# Swaps in a nanobody against molybdopterin synthase

Target, the catalytic subunit of a bacterial molybdopterin synthase: MMIRITNEIIPIDAVLASTQDEGAGGHVHFIGTIRQEDAIEGIEYQTYLPLAQKQMESVAKEAKKKWSLKKVSVVHRVGWVPVGDAAVVIAVSGVHRKEAFAACEFMINRIKEIVPIWKEGGVKCCHHH

Starting nanobody: QVQLVESGGGLVQAGGSLRLSCAASGYTSDRYFMGWYRQAPGKERELVAGILLATDTTYYADSVKGRFTISRDNAKNTVYLQMNSLKPEDTAVYYCAAHLLGSDGKSYWGQGTQVTVSS

In silico complex, binder last:
């Protein structure tokens, strides 16, 4: 189970693997990537880390309890995230697919409401030398 | 577009109190992290207090915990910073910021209000 805010590239395969459970028959994943828009080459995400971590743990705990999930993981990248890279990865495992779908949708919507991670806008490449 | 206007700064004696206001106009305030930042000359801007508008969850820097209180009035679209037991080290320009959360996120800043605490 992995609940993390990182400046590094999200290890997508590790996030997905962290929710494996022999009692889980439903696996749902959300991968939010930076889309090509206008002339931007990436997004600079800012955060207040202590509160963002607390709130992200709260979202994961609520989702796990509400849908009786087996395992839940979420990793959000902050700092410079280039176009095409993942900014957020959510993995949930449940006994069946319905609770896994519902929980995954709940988690991304709730993160956007209460986790203090925000962007300063798009910037060109080479922001991080 | 969100516009933020700070008010309530001024000169006060150590141990005194001030109440800063941040009037917001533009968007609704549902998905904002609202922060009060301060910057003293030659120092970096620092977050001193913040509030998540969706949940009213608050944050305080250690240096102001127990002395400052952030609150809001939704009807007036205004965020407040009540500053009690002021110290000379609280002297700074205080800025209100609104950080829109999520993939559409943007940050908006006020022009700042001076707070000066005399000995």
């Amino acid at each position: 189970m992995m609940i993390r805010i990182t400046n590094e590239i999200i290890p997508i395969d590790a996030v997905l693997a962290s929710t494996q459970d022999e009692g889980a028959g439903g696996h749902v994943h959300f991968i939010g990537t930076i889309r090509q828009e206008d002339a931007i080459e990436g997004i600079e995400y800012q955060t207040y880390l202590p509160l963002a971590q607390k709130q992200m743990e709260s979202v994961a705990k609520e989702a796990k309890k509400k849908w009786s999930l087996k395992k839940v993981s979420v990793v959000h990248r902050v700092g410079w995230v280039p176009v095409g890279d993942a900014a957020v990865v959510i993995a949930v495992s449940g006994v069946h697919r319905k609770e896994a779908f519902a929980a995954c949708e709940f988690m991304i919507n709730r993160i956007k409401e209460i986790v203090p991670i925000w962007k300063e806008g798009g910037v060109k490449c080479c922001h991080h030398h | 577009q969100v516009q933020l206007v700070e008010s309530g700064g001024g000169l006060v004696q150590a141990g005194g109190s001030l109440r800063l206001s941040c009037a917001a106009s533009g968007y609704t305030s549902d998905r904002y992290f609202m922060g009060w930042y301060r910057q003293a000359p030659g120092k970096e801007r620092e977050l001193v207090a913040g509030i998540l508008l969706a949940t009213d969850t608050t944050y305080y820097a250690d240096s102001v915990k127990g002395r400052f209180t952030i609150s809001r009035d939704n009807a007036k679209n205004t965020v407040y910073l009540q500053m009690n037991s002021l110290k000379p080290e609280d002297t700074a320009v205080y800025y209100c910021a609104a950080h829109l959360l999520g993939s559409d996120g943007k940050s908006y800043w006020g022009q700042g209000t001076q707070v000066t605490v005399s000995s």

The site on the target combined helix residues Leu51, Gln55 and Ile114, loop residue Pro116, and strand residues Tyr48 and Trp118. Charged Lys112, Glu113 and Lys119 bordered this largely hydrophobic patch.

In the starting binder, Phe33, Leu52 and Leu101 covered the patch, while Tyr59 and His99 hydrogen-bonded to target Tyr48 and Trp118, respectively. Numbering is sequential along each chain and follows no antibody scheme.

All structures and binding outcomes here were computed, not measured. Each mutant was built on and compared with the reference, the best design up to that point.

## R31K/L52I

Swapping Arg31 in CDR1 for lysine and Leu52 in CDR2 for isoleucine was predicted to be helpful, and this mutant became the reference. Arg31 had only grazed target Lys112, whereas Lys31 lay against target Glu113, a suitable partner for a positive side chain. Ile52 kept leucine's contacts with target Leu51, Gln55 and Ile114. Neither swap was tested alone.

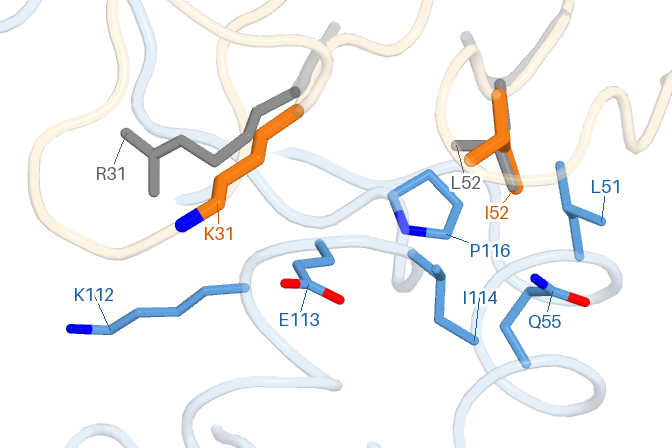
R31K/L52I near target Leu51, Gln55, Glu113 and Ile114, with old side chains gray, new ones orange and target residues blue. Here and below, any dashes link polar atoms that lie close in one sampled model; the text counts only contacts that most of the models share.

## F33V/A54R

This pair, in CDR1 and CDR2, was predicted to be harmless but no improvement, so the reference stood. Val33 reached target Tyr48 and kept Pro116, but lost the ring's contacts with Leu51 and Trp118. Arg54 formed a salt bridge with target Glu113 and touched Ile114, while approaching the like charge of Arg110. Gains and losses may have cancelled.

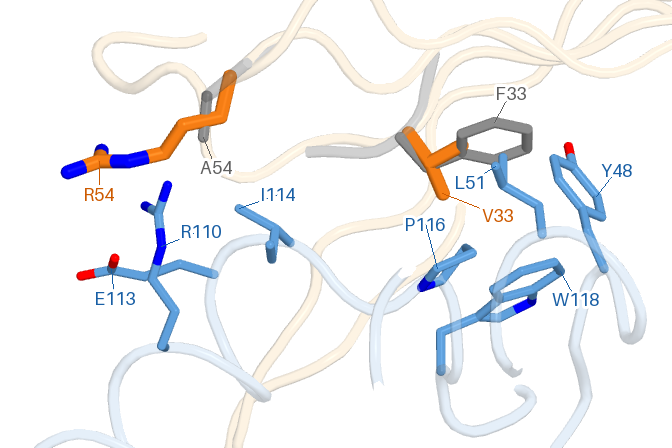
F33V/A54R with target Tyr48, Arg110, Glu113, Pro116 and Trp118.

## L101F/G102D

Together, these CDR3 swaps were predicted to be harmful. Phe101 spread along target residues Lys112 to Pro116 but gave up leucine's contact with Trp118. Asp102 lacked the backbone hydrogen bond that Gly102 had made with target Ile117. Glycine can adopt conformations that other residues resist, and the loop may have needed one.

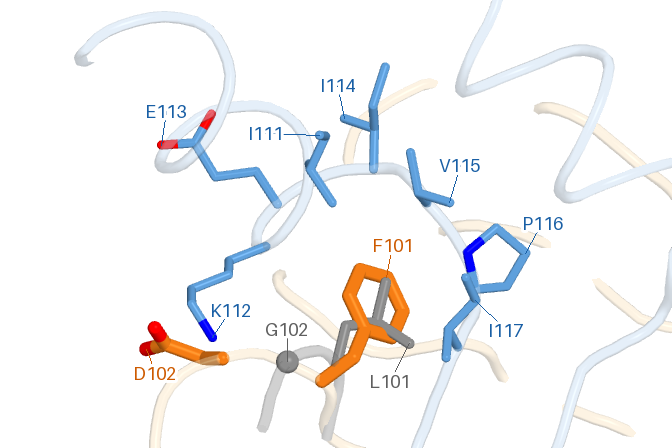
L101F/G102D beside the target stretch from Ile111 to Ile117.

## K31Q/G102V

Glutamine in CDR1 with valine in CDR3 came out as harmful in the prediction. Gln31 still rested on target Glu113, though without a complementary charge. Val102 only brushed target Lys112, and the backbone bond to Ile117 disappeared. Either loss could have contributed.

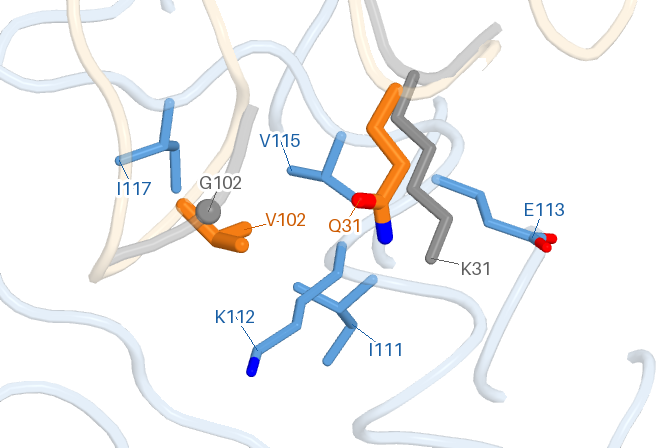
K31Q/G102V with target Lys112, Glu113 and Ile117.

## L100W/G102L

Enlarging these two CDR3 residues was predicted to be harmful. Trp100, like the leucine before it, scarcely reached target Trp118, so its ring added little. Leu102 forfeited the backbone bond to target Ile117, as aspartate and valine had, which suggested that side chains fitted poorly here.

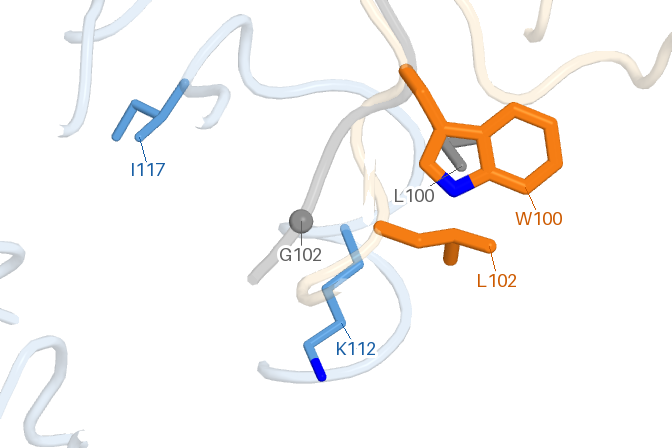
L100W/G102L with target Lys112 and Ile117.

## H99K/S103I

This CDR3 mutant was predicted to be very harmful. Lys99 stayed against target Trp118 and gained a salt bridge with Glu120, but lost histidine's hydrogen bond to the tryptophan. Ile103, replacing a loosely engaged serine, added packing and a backbone hydrogen bond with target Tyr45. The new contacts apparently could not compensate, perhaps because the histidine's fit mattered more.

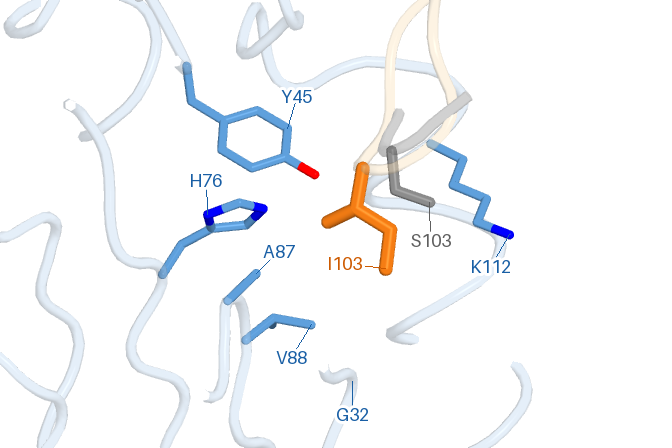
S103I among target Tyr45, His76 and Lys112.

## F33V/S107R

Combining valine in CDR1 with arginine in CDR3 was predicted to be strongly harmful. Phe33 had covered target Leu51, Pro116 and Trp118, while Ser107 sat at the interface's fringe. The mutant could not be placed reliably on the target, so its contacts offered no explanation. F33V had been tolerated alongside A54R, so it could not simply take the blame.

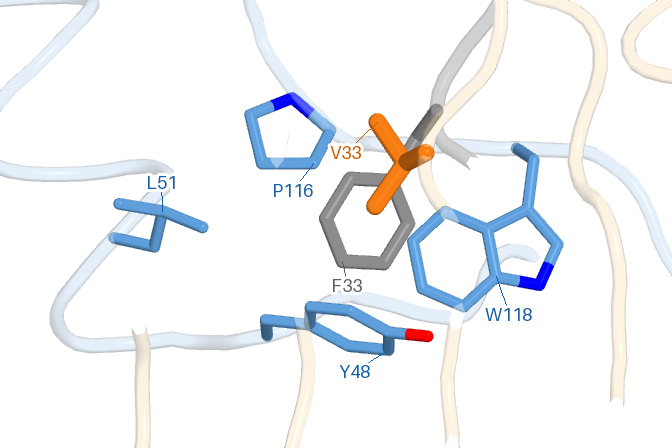
F33V with target Tyr48, Leu51, Pro116 and Trp118.

## A54L/S103D

These swaps in CDR2 and CDR3 were predicted to be helpful, and both entered the reference. Leu54 leaned on target Glu113, which alanine had hardly reached. Asp103 made a salt bridge with target Lys112 and a backbone hydrogen bond to Lys119. Binder Gly102 now bonded to the backbone of target Lys112. The charge pair plausibly anchored the loop, although the leucine may have shared the credit.

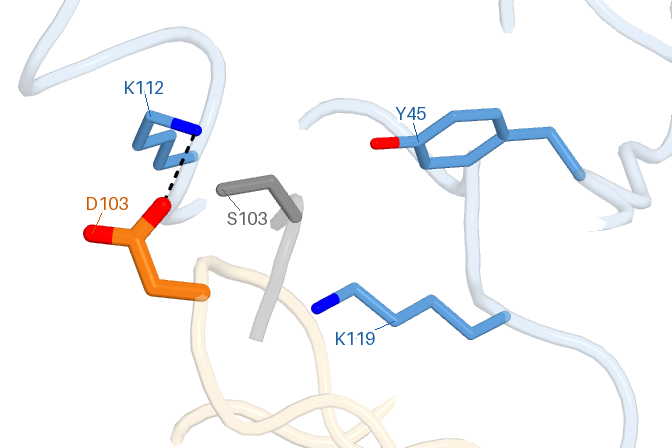
S103D with target Tyr45, Lys112 and Lys119.

## I52K/G105E

Adding these charges to CDR2 and CDR3 was predicted to be very harmful. Ile52 had nestled among target Leu51, Gln55 and Ile114, and Gly105 had skimmed target Lys119. No trustworthy arrangement emerged for the mutant. Burying lysine in a mostly nonpolar spot would be costly, but that explanation remained conjecture.

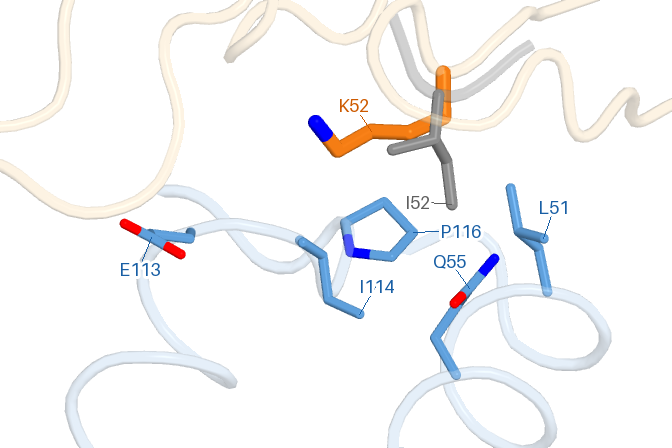
I52K with target Leu51, Gln55 and Ile114.

## Y59S/D104G

Trimming these side chains in CDR2 and CDR3 was predicted to be helpful, making this mutant the reference. Ser59 gave up tyrosine's hydrogen bond to target Tyr48 and its contact with Pro50, yet still touched Tyr48 and Leu51. Binder Phe33 now reached target Tyr48 too, so the smaller residue may have let the rings settle together. Binder position 104 made no lasting contact before or after, and any effect there was presumably indirect.

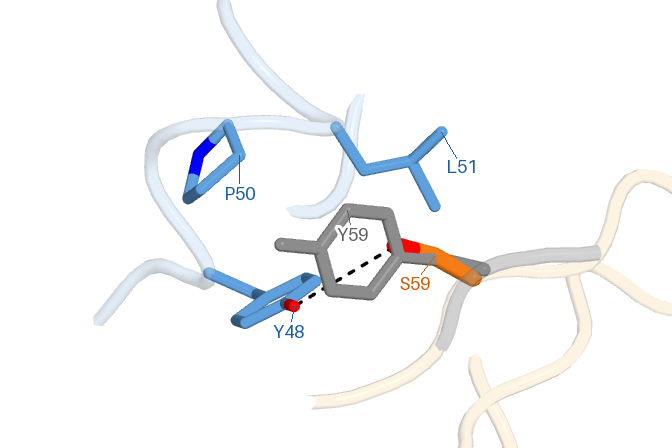
Y59S with target Tyr48, Pro50 and Leu51.

## L101N/G105R

A strongly harmful effect was predicted for this CDR3 pair. Polar Asn101 lost leucine's hold on target Ile114, Pro116 and Trp118, and binder Lys31 left target Glu113. Arg105 lay along target Tyr45, Trp118 and Lys119 and bonded to the Ile117 backbone. Those additions seemed a poor substitute for central hydrophobic packing.

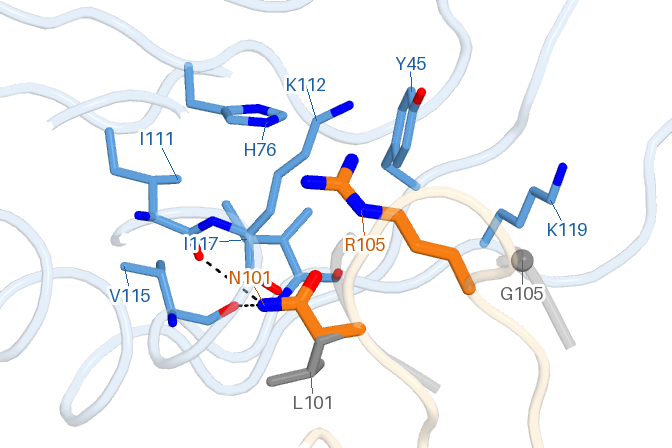
L101N/G105R with target Tyr45, Lys112, Ile117 and Lys119.

## S59F/S107Q

Replacing these serines in CDR2 and CDR3 was predicted to be very harmful. Phe59 touched target Tyr48 but not Leu51, and Gln107 reached target Gly121. Elsewhere, binder Phe33 lost target Tyr48 and binder Leu101 lost target Trp118, suggesting that added bulk at the edges disturbed the center.

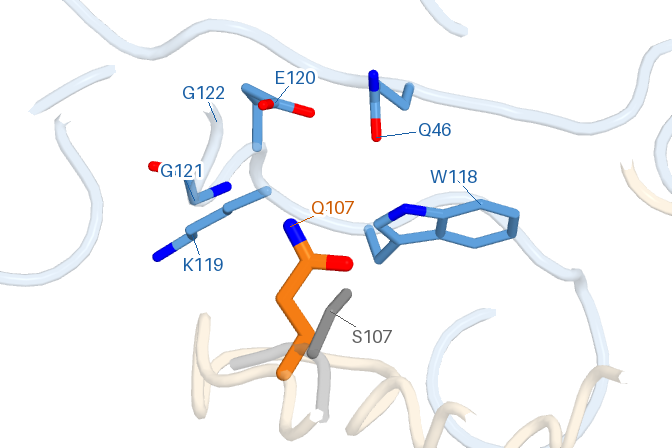
S107Q beside target Trp118, Lys119 and Gly121.

## T55L/D103L

With leucine at these CDR2 and CDR3 positions, the predicted effect was harmful. Leu55 settled against target Ile114, which threonine had only grazed. Leu103, however, had no lasting partner, and aspartate's salt bridge with target Lys112 and backbone bond to Lys119 were gone. That loss probably outweighed the extra hydrophobic contact.

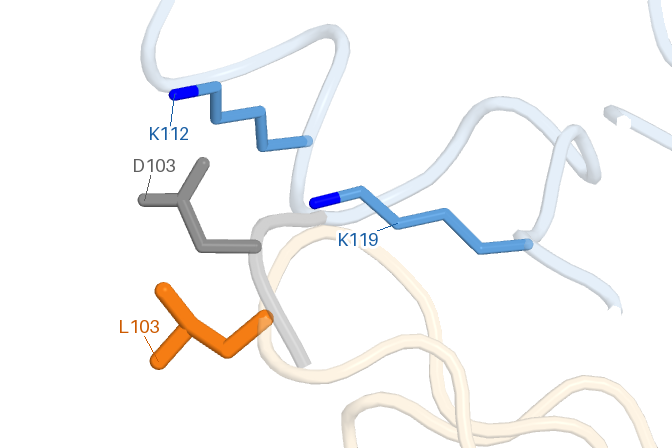
D103L with target Lys112 and Lys119.

## S59M/S107A

Methionine in CDR2 with alanine in CDR3 was predicted to be harmful. Met59 retained serine's contacts with target Tyr48 and Leu51, while Ala107 lost even the light touch on target Trp118 and Lys119. Binder Phe33 again parted from target Tyr48, consistent with crowding by a large residue at binder position 59.

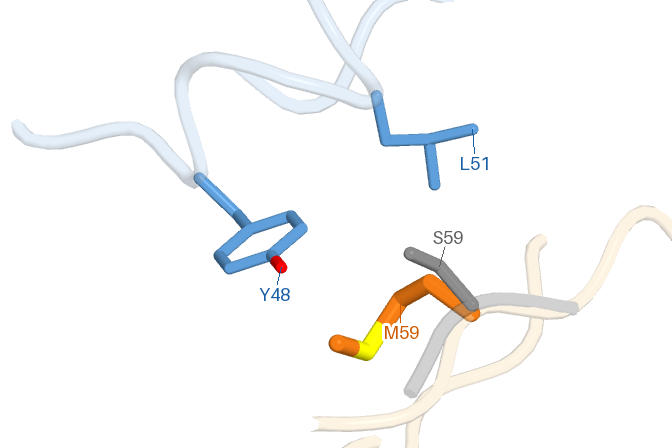
S59M with target Tyr48 and Leu51.

## F33W/D103Y

These aromatic swaps in CDR1 and CDR3 were predicted to be harmful. Trp33 covered target Tyr48, Leu51, Pro116 and Trp118 just as phenylalanine had, gaining no partner for its size. Tyr103 merely brushed target Phe30 and Lys112, without aspartate's salt bridge or backbone bond, which made it the likelier cause.

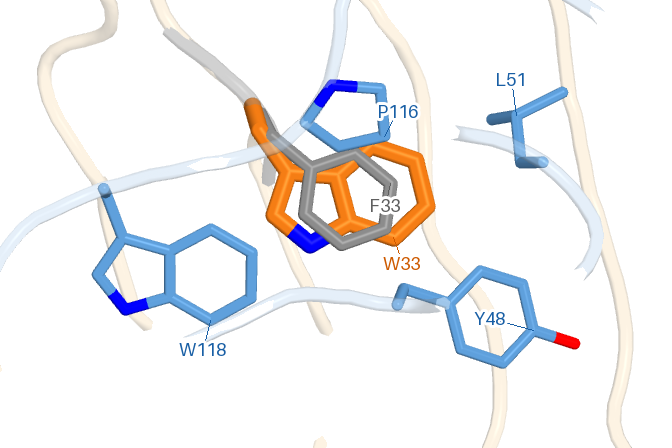
F33W with target Tyr48, Leu51, Pro116 and Trp118.

## G102L/D103E

Changing these CDR3 neighbors was predicted to be harmful. Leu102 lost glycine's backbone bond to target Lys112. Glu103 kept the negative charge, yet only skimmed target Lys112 and Lys119. Charge alone seemed insufficient: glutamate may have been too long, or the leucine may have pushed the loop out of position.

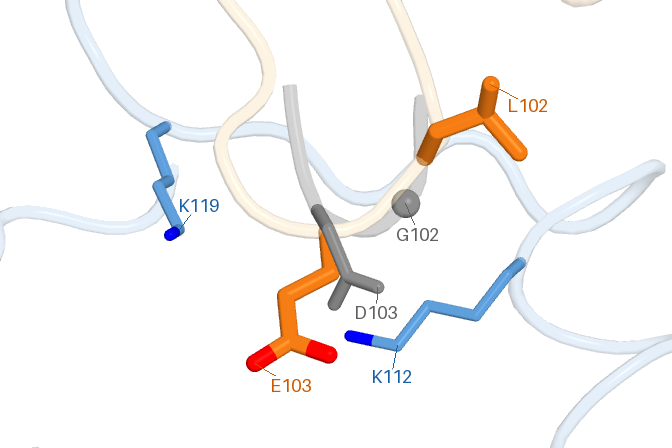
G102L/D103E with target Lys112 and Lys119.

## I52L/S59Y

Restoring these two starting residues in CDR2 was predicted to be harmful. Leu52 held target Gln55 and Ile114 but missed Leu51. Tyr59 regained its hydrogen bond to target Tyr48 but also missed Leu51, and binder Phe33 lost its contact with Tyr48. The recovered bond apparently counted for less than the packing.

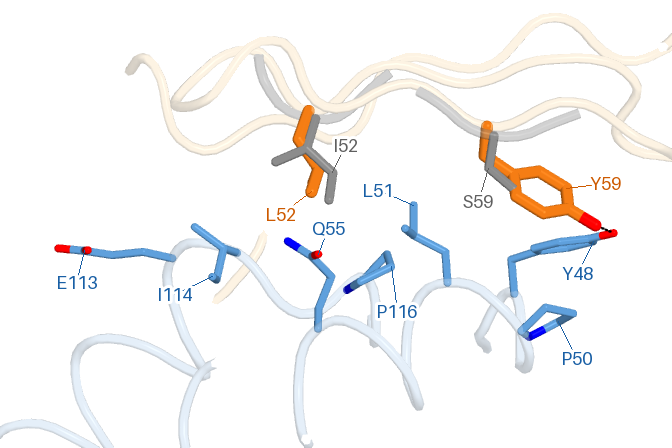
I52L/S59Y with target Tyr48, Leu51, Gln55 and Ile114.

## The final design

The best design was the reference reached with Y59S/D104G: QVQLVESGGGLVQAGGSLRLSCAASGYTSDKYFMGWYRQAPGKERELVAGIILLTDTTSYADSVKGRFTISRDNAKNTVYLQMNSLKPEDTAVYYCAAHLLGDGGKSYWGQGTQVTVSS

It carried R31K/L52I/A54L/Y59S/S103D/D104G and was predicted to bind far better than the start, with a confidently modelled interface. In that model, binder Lys31 formed a salt bridge with target Glu113, and framework residues Leu47 and Tyr60 helped hold target Tyr48.

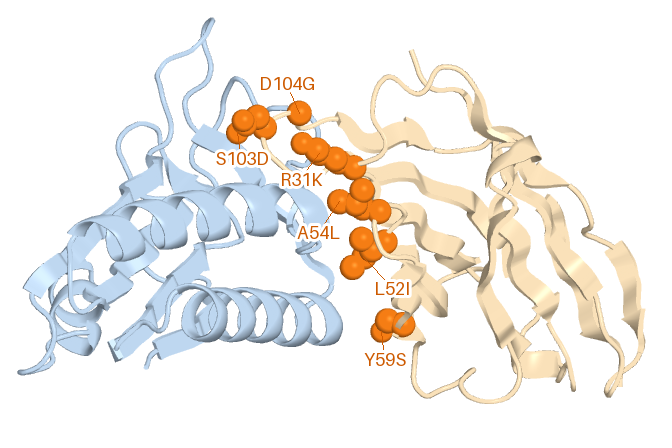
The whole final complex, with the target pale blue, the binder pale orange and the side chains that differ from the start as orange spheres.

## What this target wants from a binder

Because swaps came in pairs, the role of each position remained an inference. The predictions favored hydrophobic cover for target Tyr48, Leu51, Ile114, Pro116 and Trp118, supplied by binder Phe33, Ile52, Leu54 and Leu101, with His99 hydrogen-bonding to target Trp118. At the rim they favored complementary charges: binder Lys31 facing target Glu113, and binder Asp103 facing target Lys112. Small binder residues also appeared useful, with Gly102 allowing a backbone bond and Ser59 probably leaving room for Phe33.

The predictions argued against any side chain at binder position 102, bulk at 59, and giving up His99 or Asp103. Mutants with lysine at 52, asparagine at 101, a charge at 105 or a larger residue at 107 fared especially poorly. New contacts at the edge did not seem to repay lost packing at the center.